A phenylalanine sits on one of the target's helices, with isoleucines from nearby loops adding to the nonpolar surface around it. The target is a DUF5753 domain-containing protein from Streptomyces, possibly just one domain of it, and the binder is a 64-residue minibinder with two helices joined by a loop.

Target sequence: MFLDVAELEHHATFLREVVITHVPGLFQTPDYARAVFGYMGPELSLSELEPRVERRMRRKAALQGDGAAEYETVVHEFALRILVADRQVARAQPQEILRQIERGHTVRVIPIDVQGFAGASSAMMYVGGPLPRLDTVLRDSPHGTAFLDAESQLDRFRKLFRKVKKAALDPVPSRDLIHRIAKEL

Starting binder: MDEAREEMQEKLLKAYKQYMKQWPEEAENDDDDVDAEDEAFANFMQQLREVYKEYRKRREEAEQ

The two are predicted to dock like this:
Amino acid sequence: MFLDVAELEHHATFLREVVITHVPGLFQTPDYARAVFGYMGPELSLSELEPRVERRMRRKAALQGDGAAEYETVVHEFALRILVADRQVARAQPQEILRQIERGHTVRVIPIDVQGFAGASSAMMYVGGPLPRLDTVLRDSPHGTAFLDAESQLDRFRKLFRKVKKAALDPVPSRDLIHRIAKEL
Amino acid sequence: MDEAREEMQEKLLKAYKQYMKQWPEEAENDDDDVDAEDEAFANFMQQLREVYKEYRKRREEAEQ
């Protein structure tokens, strides 16, 4: 059965995400998403680009309303510092993340100077629901999104997530670092 | 303008582009070791640390 990312996220009770090179998709502003789609894929016309931005914005519904999934993400500091567009777009993005932290979502940041970090080389999200056997890990790469649901793959993500959390700051220091980065941009 | 910040951002982007060139041309199969040390990824992380260390040093000098 083919699974759609937005459908999986909509039915999840919890989401755990690790991102290294870019801000989590669920927290991206439209302008940030537009910039990322613009340089990550084949050259796109504006008419091709805007539907992708709209689709990404619709994913945010997984975090809204009754029964919204509990979301925790670990973000590498690089993702917060890379200048994906002009300074206004780049600066607005950490401000949006700070707003999401105020709404109760958990964000941890891996500092850029952490030694020995060799965590996930790809962005990954664990999509969990009431039936653990139906859980899925999404892994992004230049070749597209892989859907991983073998128990060994799920268990490897659980181990990975514990490891990256140990490399990351706790939520309060993470928020403080995000705030400092936003001022530097 | 903050020259140290701009140089850091240019070097971060350069490191990222170099890392992206090393992705395999064929679709990745299931990675059996999610924790696996990827030489390209490890080099990328090391480059980031060096760029940041240089930025910190220059920022401290500029604040004197």

That phenylalanine is the target's F78, and at the start the binder's L12, Y16, F44 and L48 all rest against it. Each round mutates the incumbent, the best design so far. Every structure and outcome here comes from a computed model of the interface, with nothing measured.

## Round 1

What happens with D32N in the binder's loop and L48M in its second helix?

Result: The pair comes out far behind in the prediction. L48 lies against the target's F78 and I112, while M48 keeps only F78. D32 merely grazes the target's R156, and N32 has no lasting partner. The binder's P24 and E26 also lose their backbone hydrogen bonds to target H143, although new contacts form along the second helix. Branched leucine may fill its spot better than flexible methionine, but the two mutations cannot be judged separately.

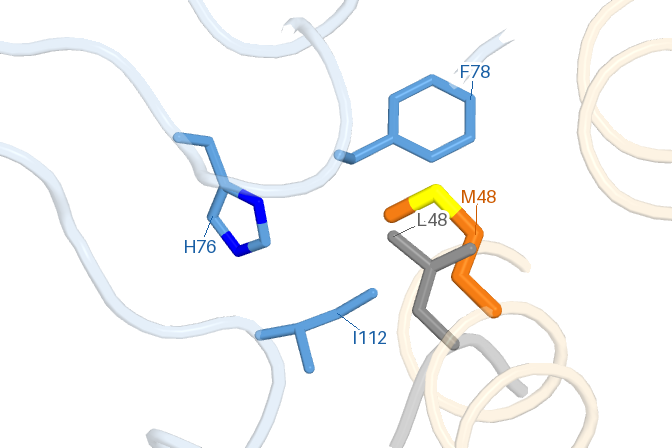
L48M is shown near target H76, F78 and I112, with the old side chain gray, the new one orange and target residues blue. The close-ups each come from a single predicted structure, whose polar contacts are dashed; a bond that most other predictions lack is treated as absent in the text.

## Round 2

How does L48F fare on its own?

Result: In the prediction, it falls far behind the incumbent. Leucine's contacts with target F78 and I112 give way to a model in which the binder cannot be placed reliably. A rigid ring may be too bulky here, which suggests that shape matters as well as nonpolar character.

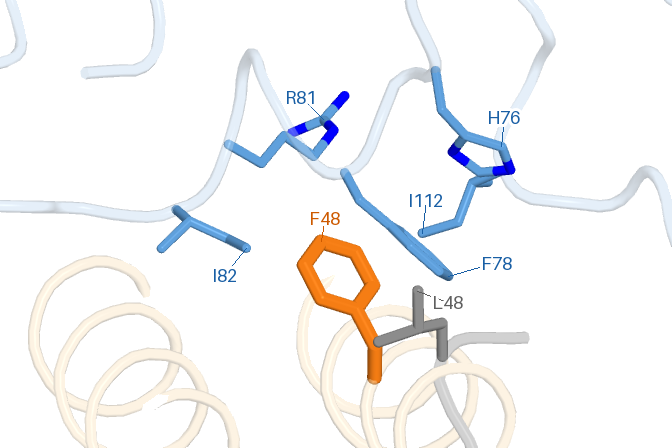
L48F is shown with target H76, F78, R81, I82 and I112.

## Round 3

What do R5Y in the first helix and Y55S in the second do together?

Result: This design comes out behind in the prediction. The binder's R5 sits near the like charge of target R87 but hydrogen-bonds to the backbone of target E184. Y5 trades both for packing against target E184 and L185. The binder's Y55 also hydrogen-bonds to E184, and the short S55 finds no regular partner. Losing these bonds may outweigh the relief of charge repulsion, though neither mutation is tested alone.

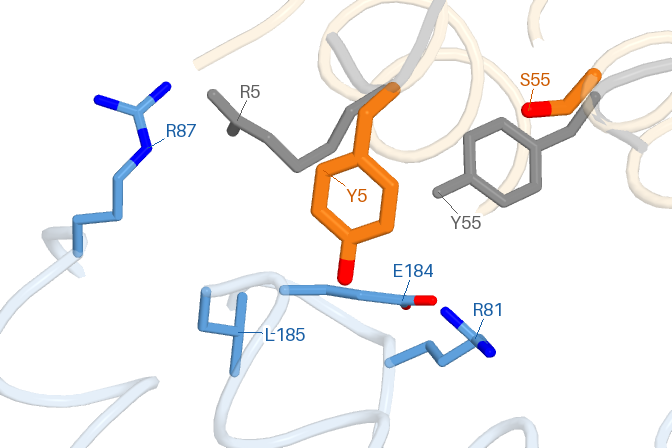
R5Y and Y55S appear with target R81, R87, E184 and L185.

## Round 4

Where does the design land with A27L in the first helix and R49L in the second?

Result: The prediction puts it behind. A27 rests on target H143, a contact L27 does not sustain. R49 lies against target D113 and hydrogen-bonds to the backbone of target V114, whereas L49 keeps only the D113 contact. Leucine offers that acidic residue neither an opposite charge nor a hydrogen bond, so it may be a poor neighbor.

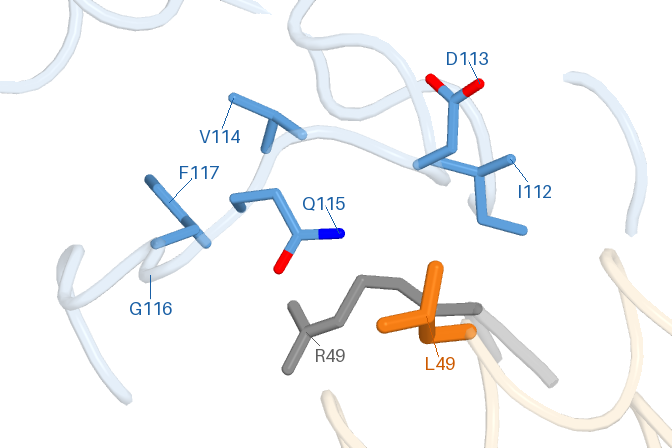
R49L is drawn beside target I112, D113, V114, Q115, G116 and F117.

## Round 5

What about N29V and D31P, both in the loop?

Result: They come out level with the incumbent in the prediction. The backbone hydrogen bond from binder N29 to target R139 is replaced by V29 packing on target A146. At binder position 31, a backbone bond moves from target R156 to Q153. The loop seems able to exchange partners at little cost, and the starting design stays.

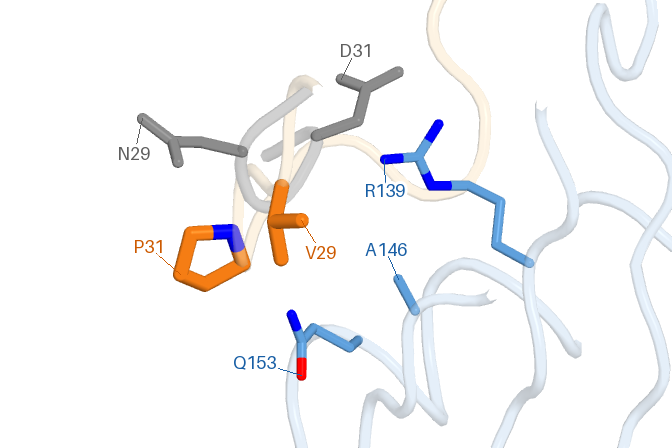
D31P and N29V appear with target R139, A146 and Q153, the old binder laid onto the new pose.

## Round 6

What does A27L do by itself?

Result: The predicted outcome is essentially a tie. Alanine's packing on target H143 becomes a glancing contact between leucine and target S141 and H143, and the binder's E26 loses its backbone bond to H143. Since this is tolerated, the setback in round 4 probably comes from R49L or from the combination. A27L is not kept.

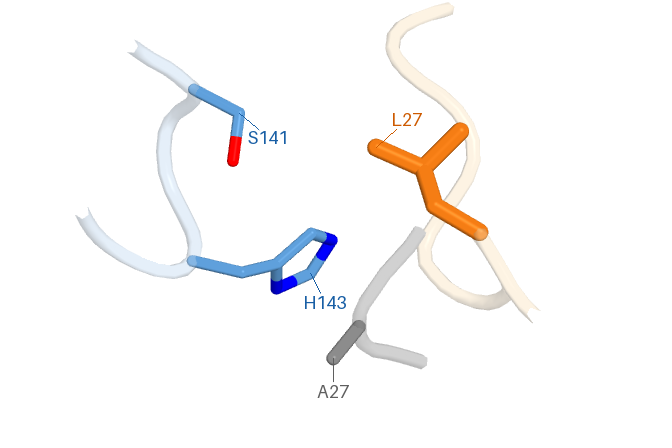
A27L is shown near target S141 and H143, with the old binder overlaid on the new pose.

## Round 7

How do Y16Q in the first helix and R49Y in the second perform?

Result: Together they come out behind in the prediction. Y16 spreads its ring across target T21, H22, F78 and I82. Q16 hydrogen-bonds to target H22 and Y39 and packs against Y39 and I82. Y49 lies on target I112, giving up arginine's contacts with D113 and V114. The whole binder also shifts, so the cause is hard to locate, but the new hydrogen bonds are evidently not enough to offset it.

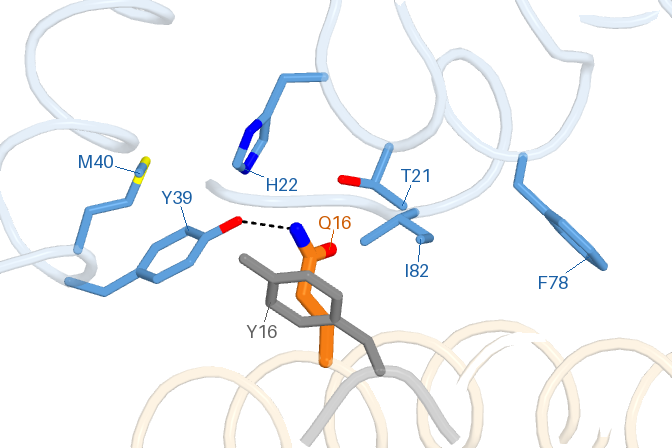
Y16Q is drawn among target T21, H22, Y39, M40, F78 and I82.

## Round 8

What is the effect of F44L in the second helix?

Result: The leucine variant ends up behind in the prediction. F44 packs against target F78, while L44 only brushes target T21. Nearby contacts rearrange: the binder's F41 and M45 both leave target F117, and M45 picks up target I20 and F78. A large ring at position 44 may help hold neighboring side chains in place, whichever target residue it touches.

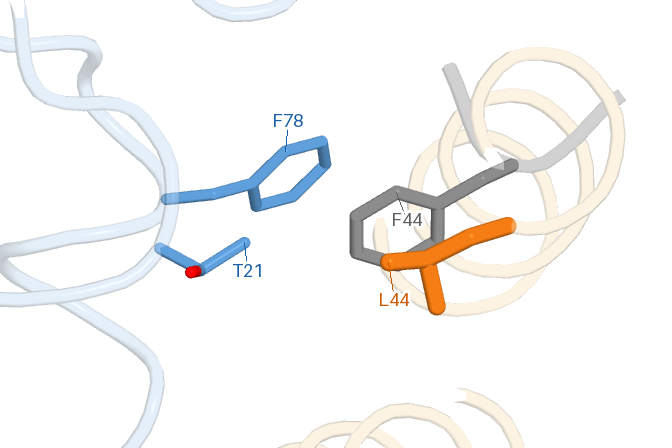
F44L appears with target T21 and F78.

## Round 9

How does the loop respond to D31S?

Result: The prediction shows no real change. D31 makes a backbone hydrogen bond to target R156, and S31 has no consistent target contact. The binder's E26 and A27 also let go of target H143. These contacts appear dispensable in this design, and the incumbent remains.

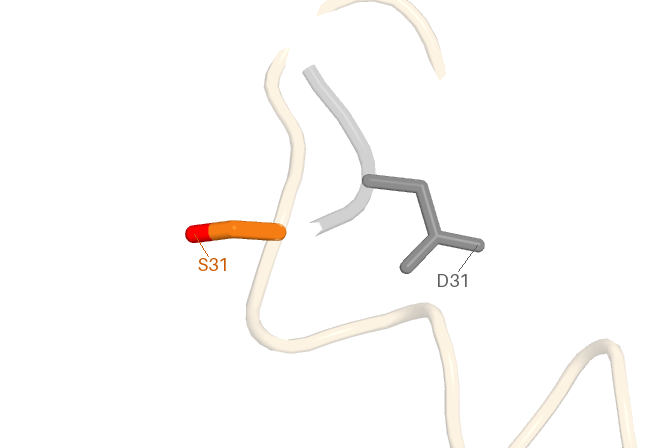
D31S is shown with the old binder laid onto the new pose and no target residue close enough to draw.

## Round 10

What follows from M8Y in the first helix?

Result: Tyrosine comes out behind methionine in the prediction. M8 packs against target R81, and Y8 keeps that packing while adding a hydrogen bond to the same residue. The contacts do not explain the loss, a reminder that an extra hydrogen bond need not improve a design.

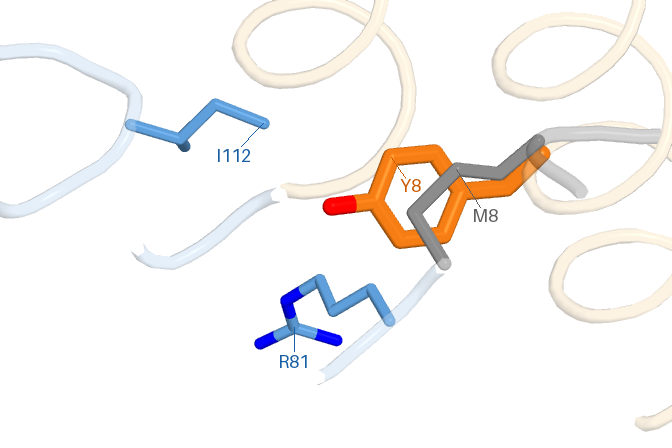
M8Y is drawn with target R81 and I112.

## Round 11

Where does Y16T leave the design?

Result: It comes out about even in the prediction. Of tyrosine's target partners, T21, H22, F78 and I82, threonine retains only I82. Meanwhile the binder's L12 reaches target I82, its M20 reaches target T21, and its W23 gains a backbone bond to target H143. These gains may compensate for the missing ring. The incumbent keeps Y16.

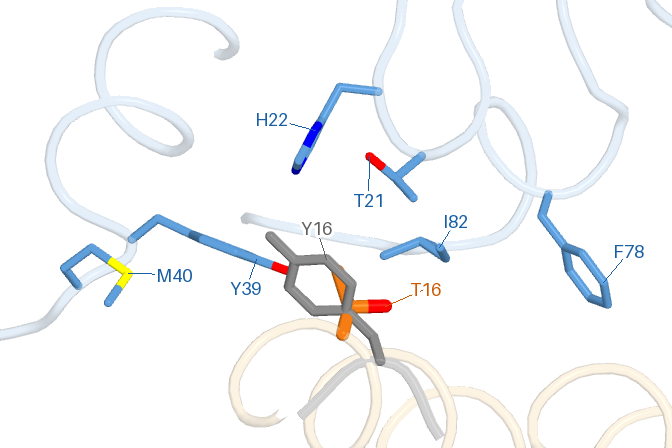
Y16T is shown among target T21, H22, Y39, M40, F78 and I82.

## Round 12

What does P24V, late in the first helix, bring?

Result: The mutation comes out ahead in the prediction. P24 makes a backbone hydrogen bond to target H143, whereas V24 packs against target P142. Elsewhere, the binder's Q9 gains a hydrogen bond to the backbone of target R81, its Y16 gains one to target H22, and its Y19 takes over from Y16 on target T21. Proline lacks the backbone NH that helices use, so removing it may let this helix settle better. P24V joins the incumbent.

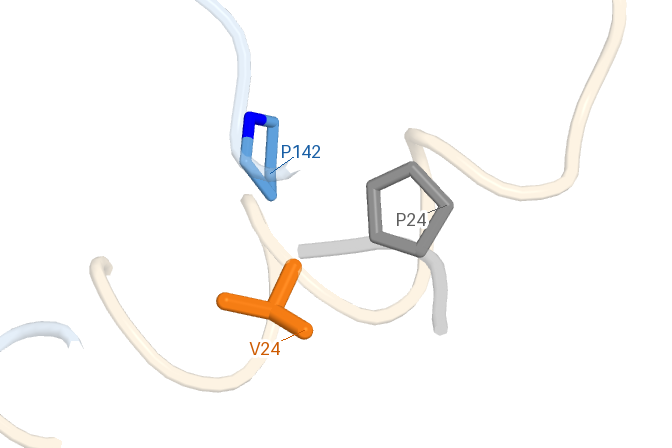
P24V appears beside target P142, with the old binder overlaid on the new pose.

## Round 13

How does the second helix take F44Y and R49M?

Result: The prediction places this pair ahead. F44, which in the incumbent lies on target T21 and F78, becomes a tyrosine that only skims target T21 and I82. M49 packs on target I112, replacing arginine's contacts with D113 and V114. The binder shifts as well: its Q9 hydrogen-bonds to target R87, its Y16 gains target T21 and V84, and its R5 and E6 lose their bonds to target E184 and R87, respectively.

Methionine's flexible, nonpolar chain plausibly suits I112, while tyrosine preserves a ring at position 44. Neither can take the credit alone, and both are carried forward.

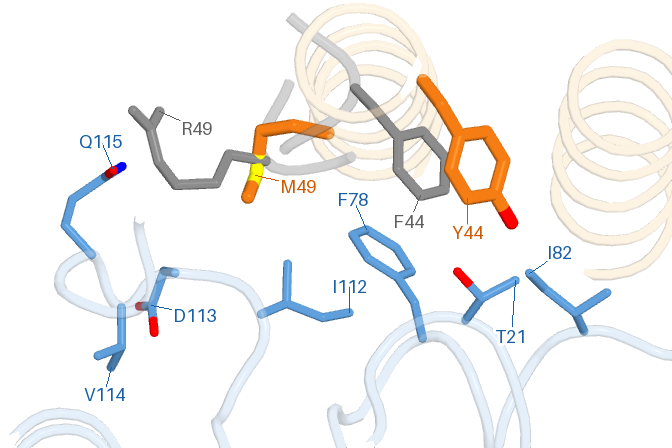
R49M and F44Y are drawn with target T21, F78, I82, I112, D113, V114 and Q115.

## Round 14

What comes of M1Y at the binder's tip and F41L in the second helix?

Result: Neither design pulls ahead in the prediction. M1 rests against target R87, and Y1 has no settled contact. F41 touches target I20, F117 and S121, and L41 keeps I20 and S121. The binder's W23 leaves target M40 and gains target S122 and D140. Leucine seems an adequate nonpolar substitute in this pairing, but the incumbent stands.

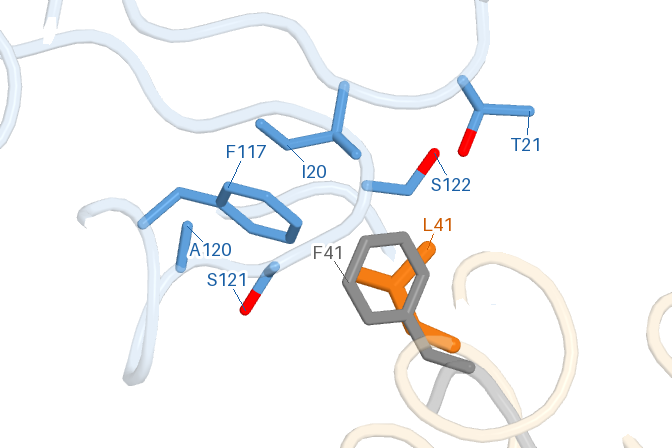
F41L is shown with target I20, T21, F117, A120, S121 and S122.

## Round 15

What happens with V24A?

Result: Alanine comes out level with valine in the prediction. In the shifted incumbent, V24 packs against target M40 and P42, and A24 still reaches P42. This suggests that the gain in round 12 owes more to removing proline than to valine's bulk. V24 is retained.

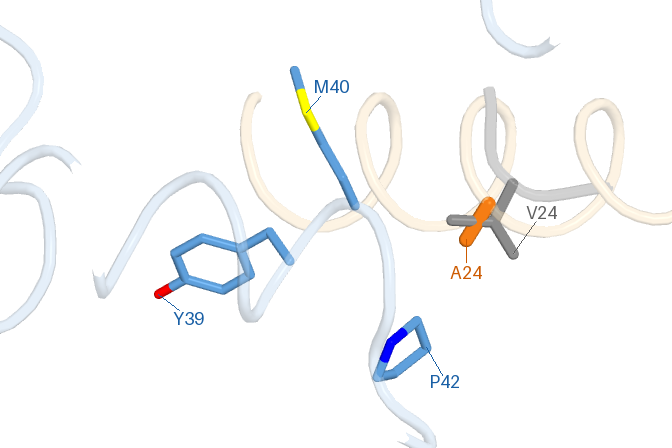
V24A appears near target Y39, M40 and P42.

## Round 16

How does L13V in the first helix compare?

Result: The prediction rates the two about equal. L13 now only grazes target Y39, I82, L83 and V84, while V13 packs on L83. The binder's Q9 swaps its hydrogen bond to target R87 for bonds to the backbone of target R81 and L83, and binder E6 forms a salt bridge with R87. The exchanges seem to balance, and L13 stays.

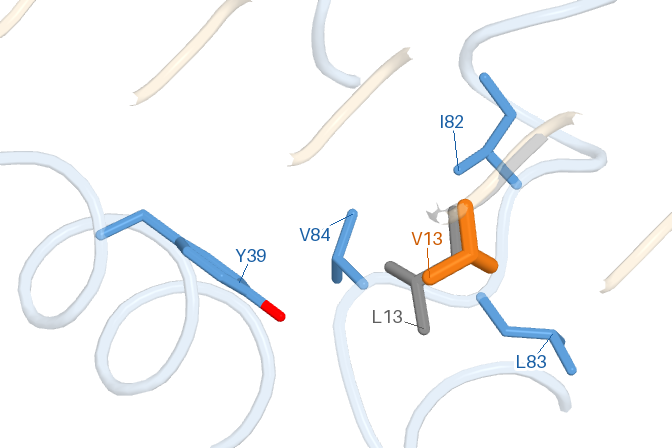
L13V is drawn with target Y39, I82, L83 and V84.

## Round 17

What does D31S do in the current incumbent?

Result: It comes out neither ahead nor behind in the prediction. Aspartate and serine alike make only faint contact with target H143. As in round 9, this side chain appears to contribute little, and the mutation is not adopted.

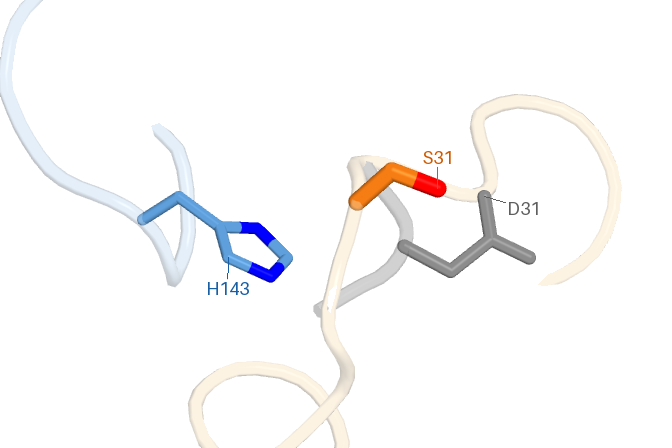
D31S is shown beside target H143.

## Round 18

How does M1Q fare?

Result: The predicted standing hardly moves. M1's packing on target R87 disappears, with no stable replacement from Q1, and the binder's L48 loses touch with target I82. The chain's tip is probably too mobile to matter much, and the incumbent is unchanged.

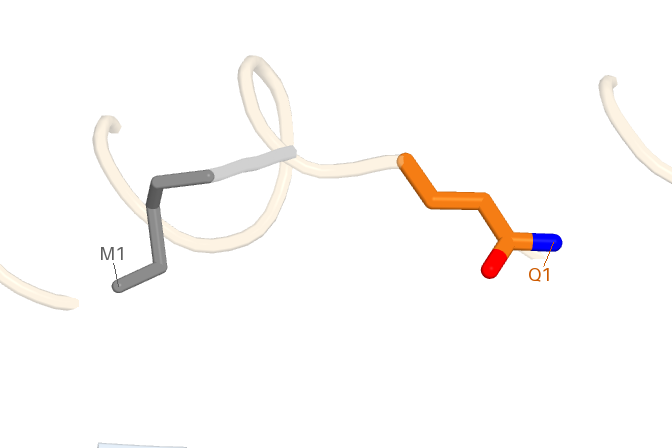
M1Q is shown with the old binder overlaid on the new pose and no target residue near enough to draw.

## The final design

The best design is the one from round 13, carrying P24V, F44Y and R49M. It comes out far ahead of the start in the prediction, with a confidently modelled interface.

Final binder: MDEAREEMQEKLLKAYKQYMKQWVEEAENDDDDVDAEDEAFANYMQQLMEVYKEYRKRREEAEQ

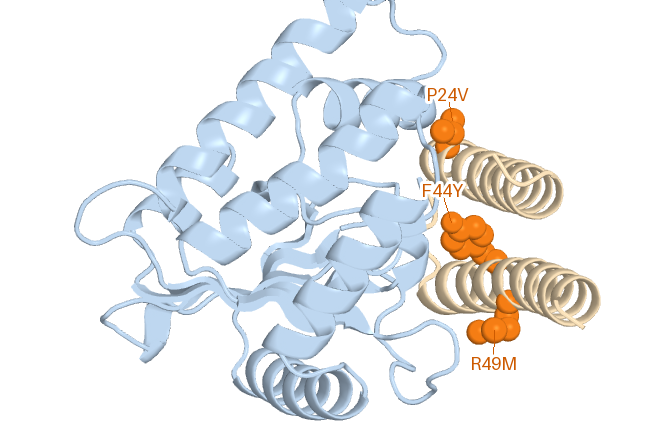
The whole final complex shows the target in pale blue and the binder in pale orange, with side chains that differ from the start as orange spheres.

## What does this target want from a binder?

The predictions favor nonpolar coverage of target F78 and its surroundings. The binder's L12, M45, L48 and Y52 meet F78, its M49 and Y52 cover target I112, and its F41 and M45 cover target I20 and F117. Leucine is favored at binder position 48, where phenylalanine falls far behind, as does methionine paired with D32N. An aromatic ring is favored over leucine at 44. At 49, methionine does well alongside Y44, while the designs with leucine or tyrosine there fall behind.

Along the first helix, the predictions favor a small nonpolar residue such as valine or alanine over proline at 24, facing target P42. The binder's Y16 spans the patch around target H22 and Y39, although threonine is tolerated in the starting design, and its W23 bridges target M40 and P142. Tyrosine at 8 is best avoided, as is combining R5Y with Y55S.

Binder positions 1, 13, 27, 29 and 31 accept the substitutions tried with little predicted effect. Overall, the models favor well-fitted helical side chains over simply adding bulk or hydrogen bonds.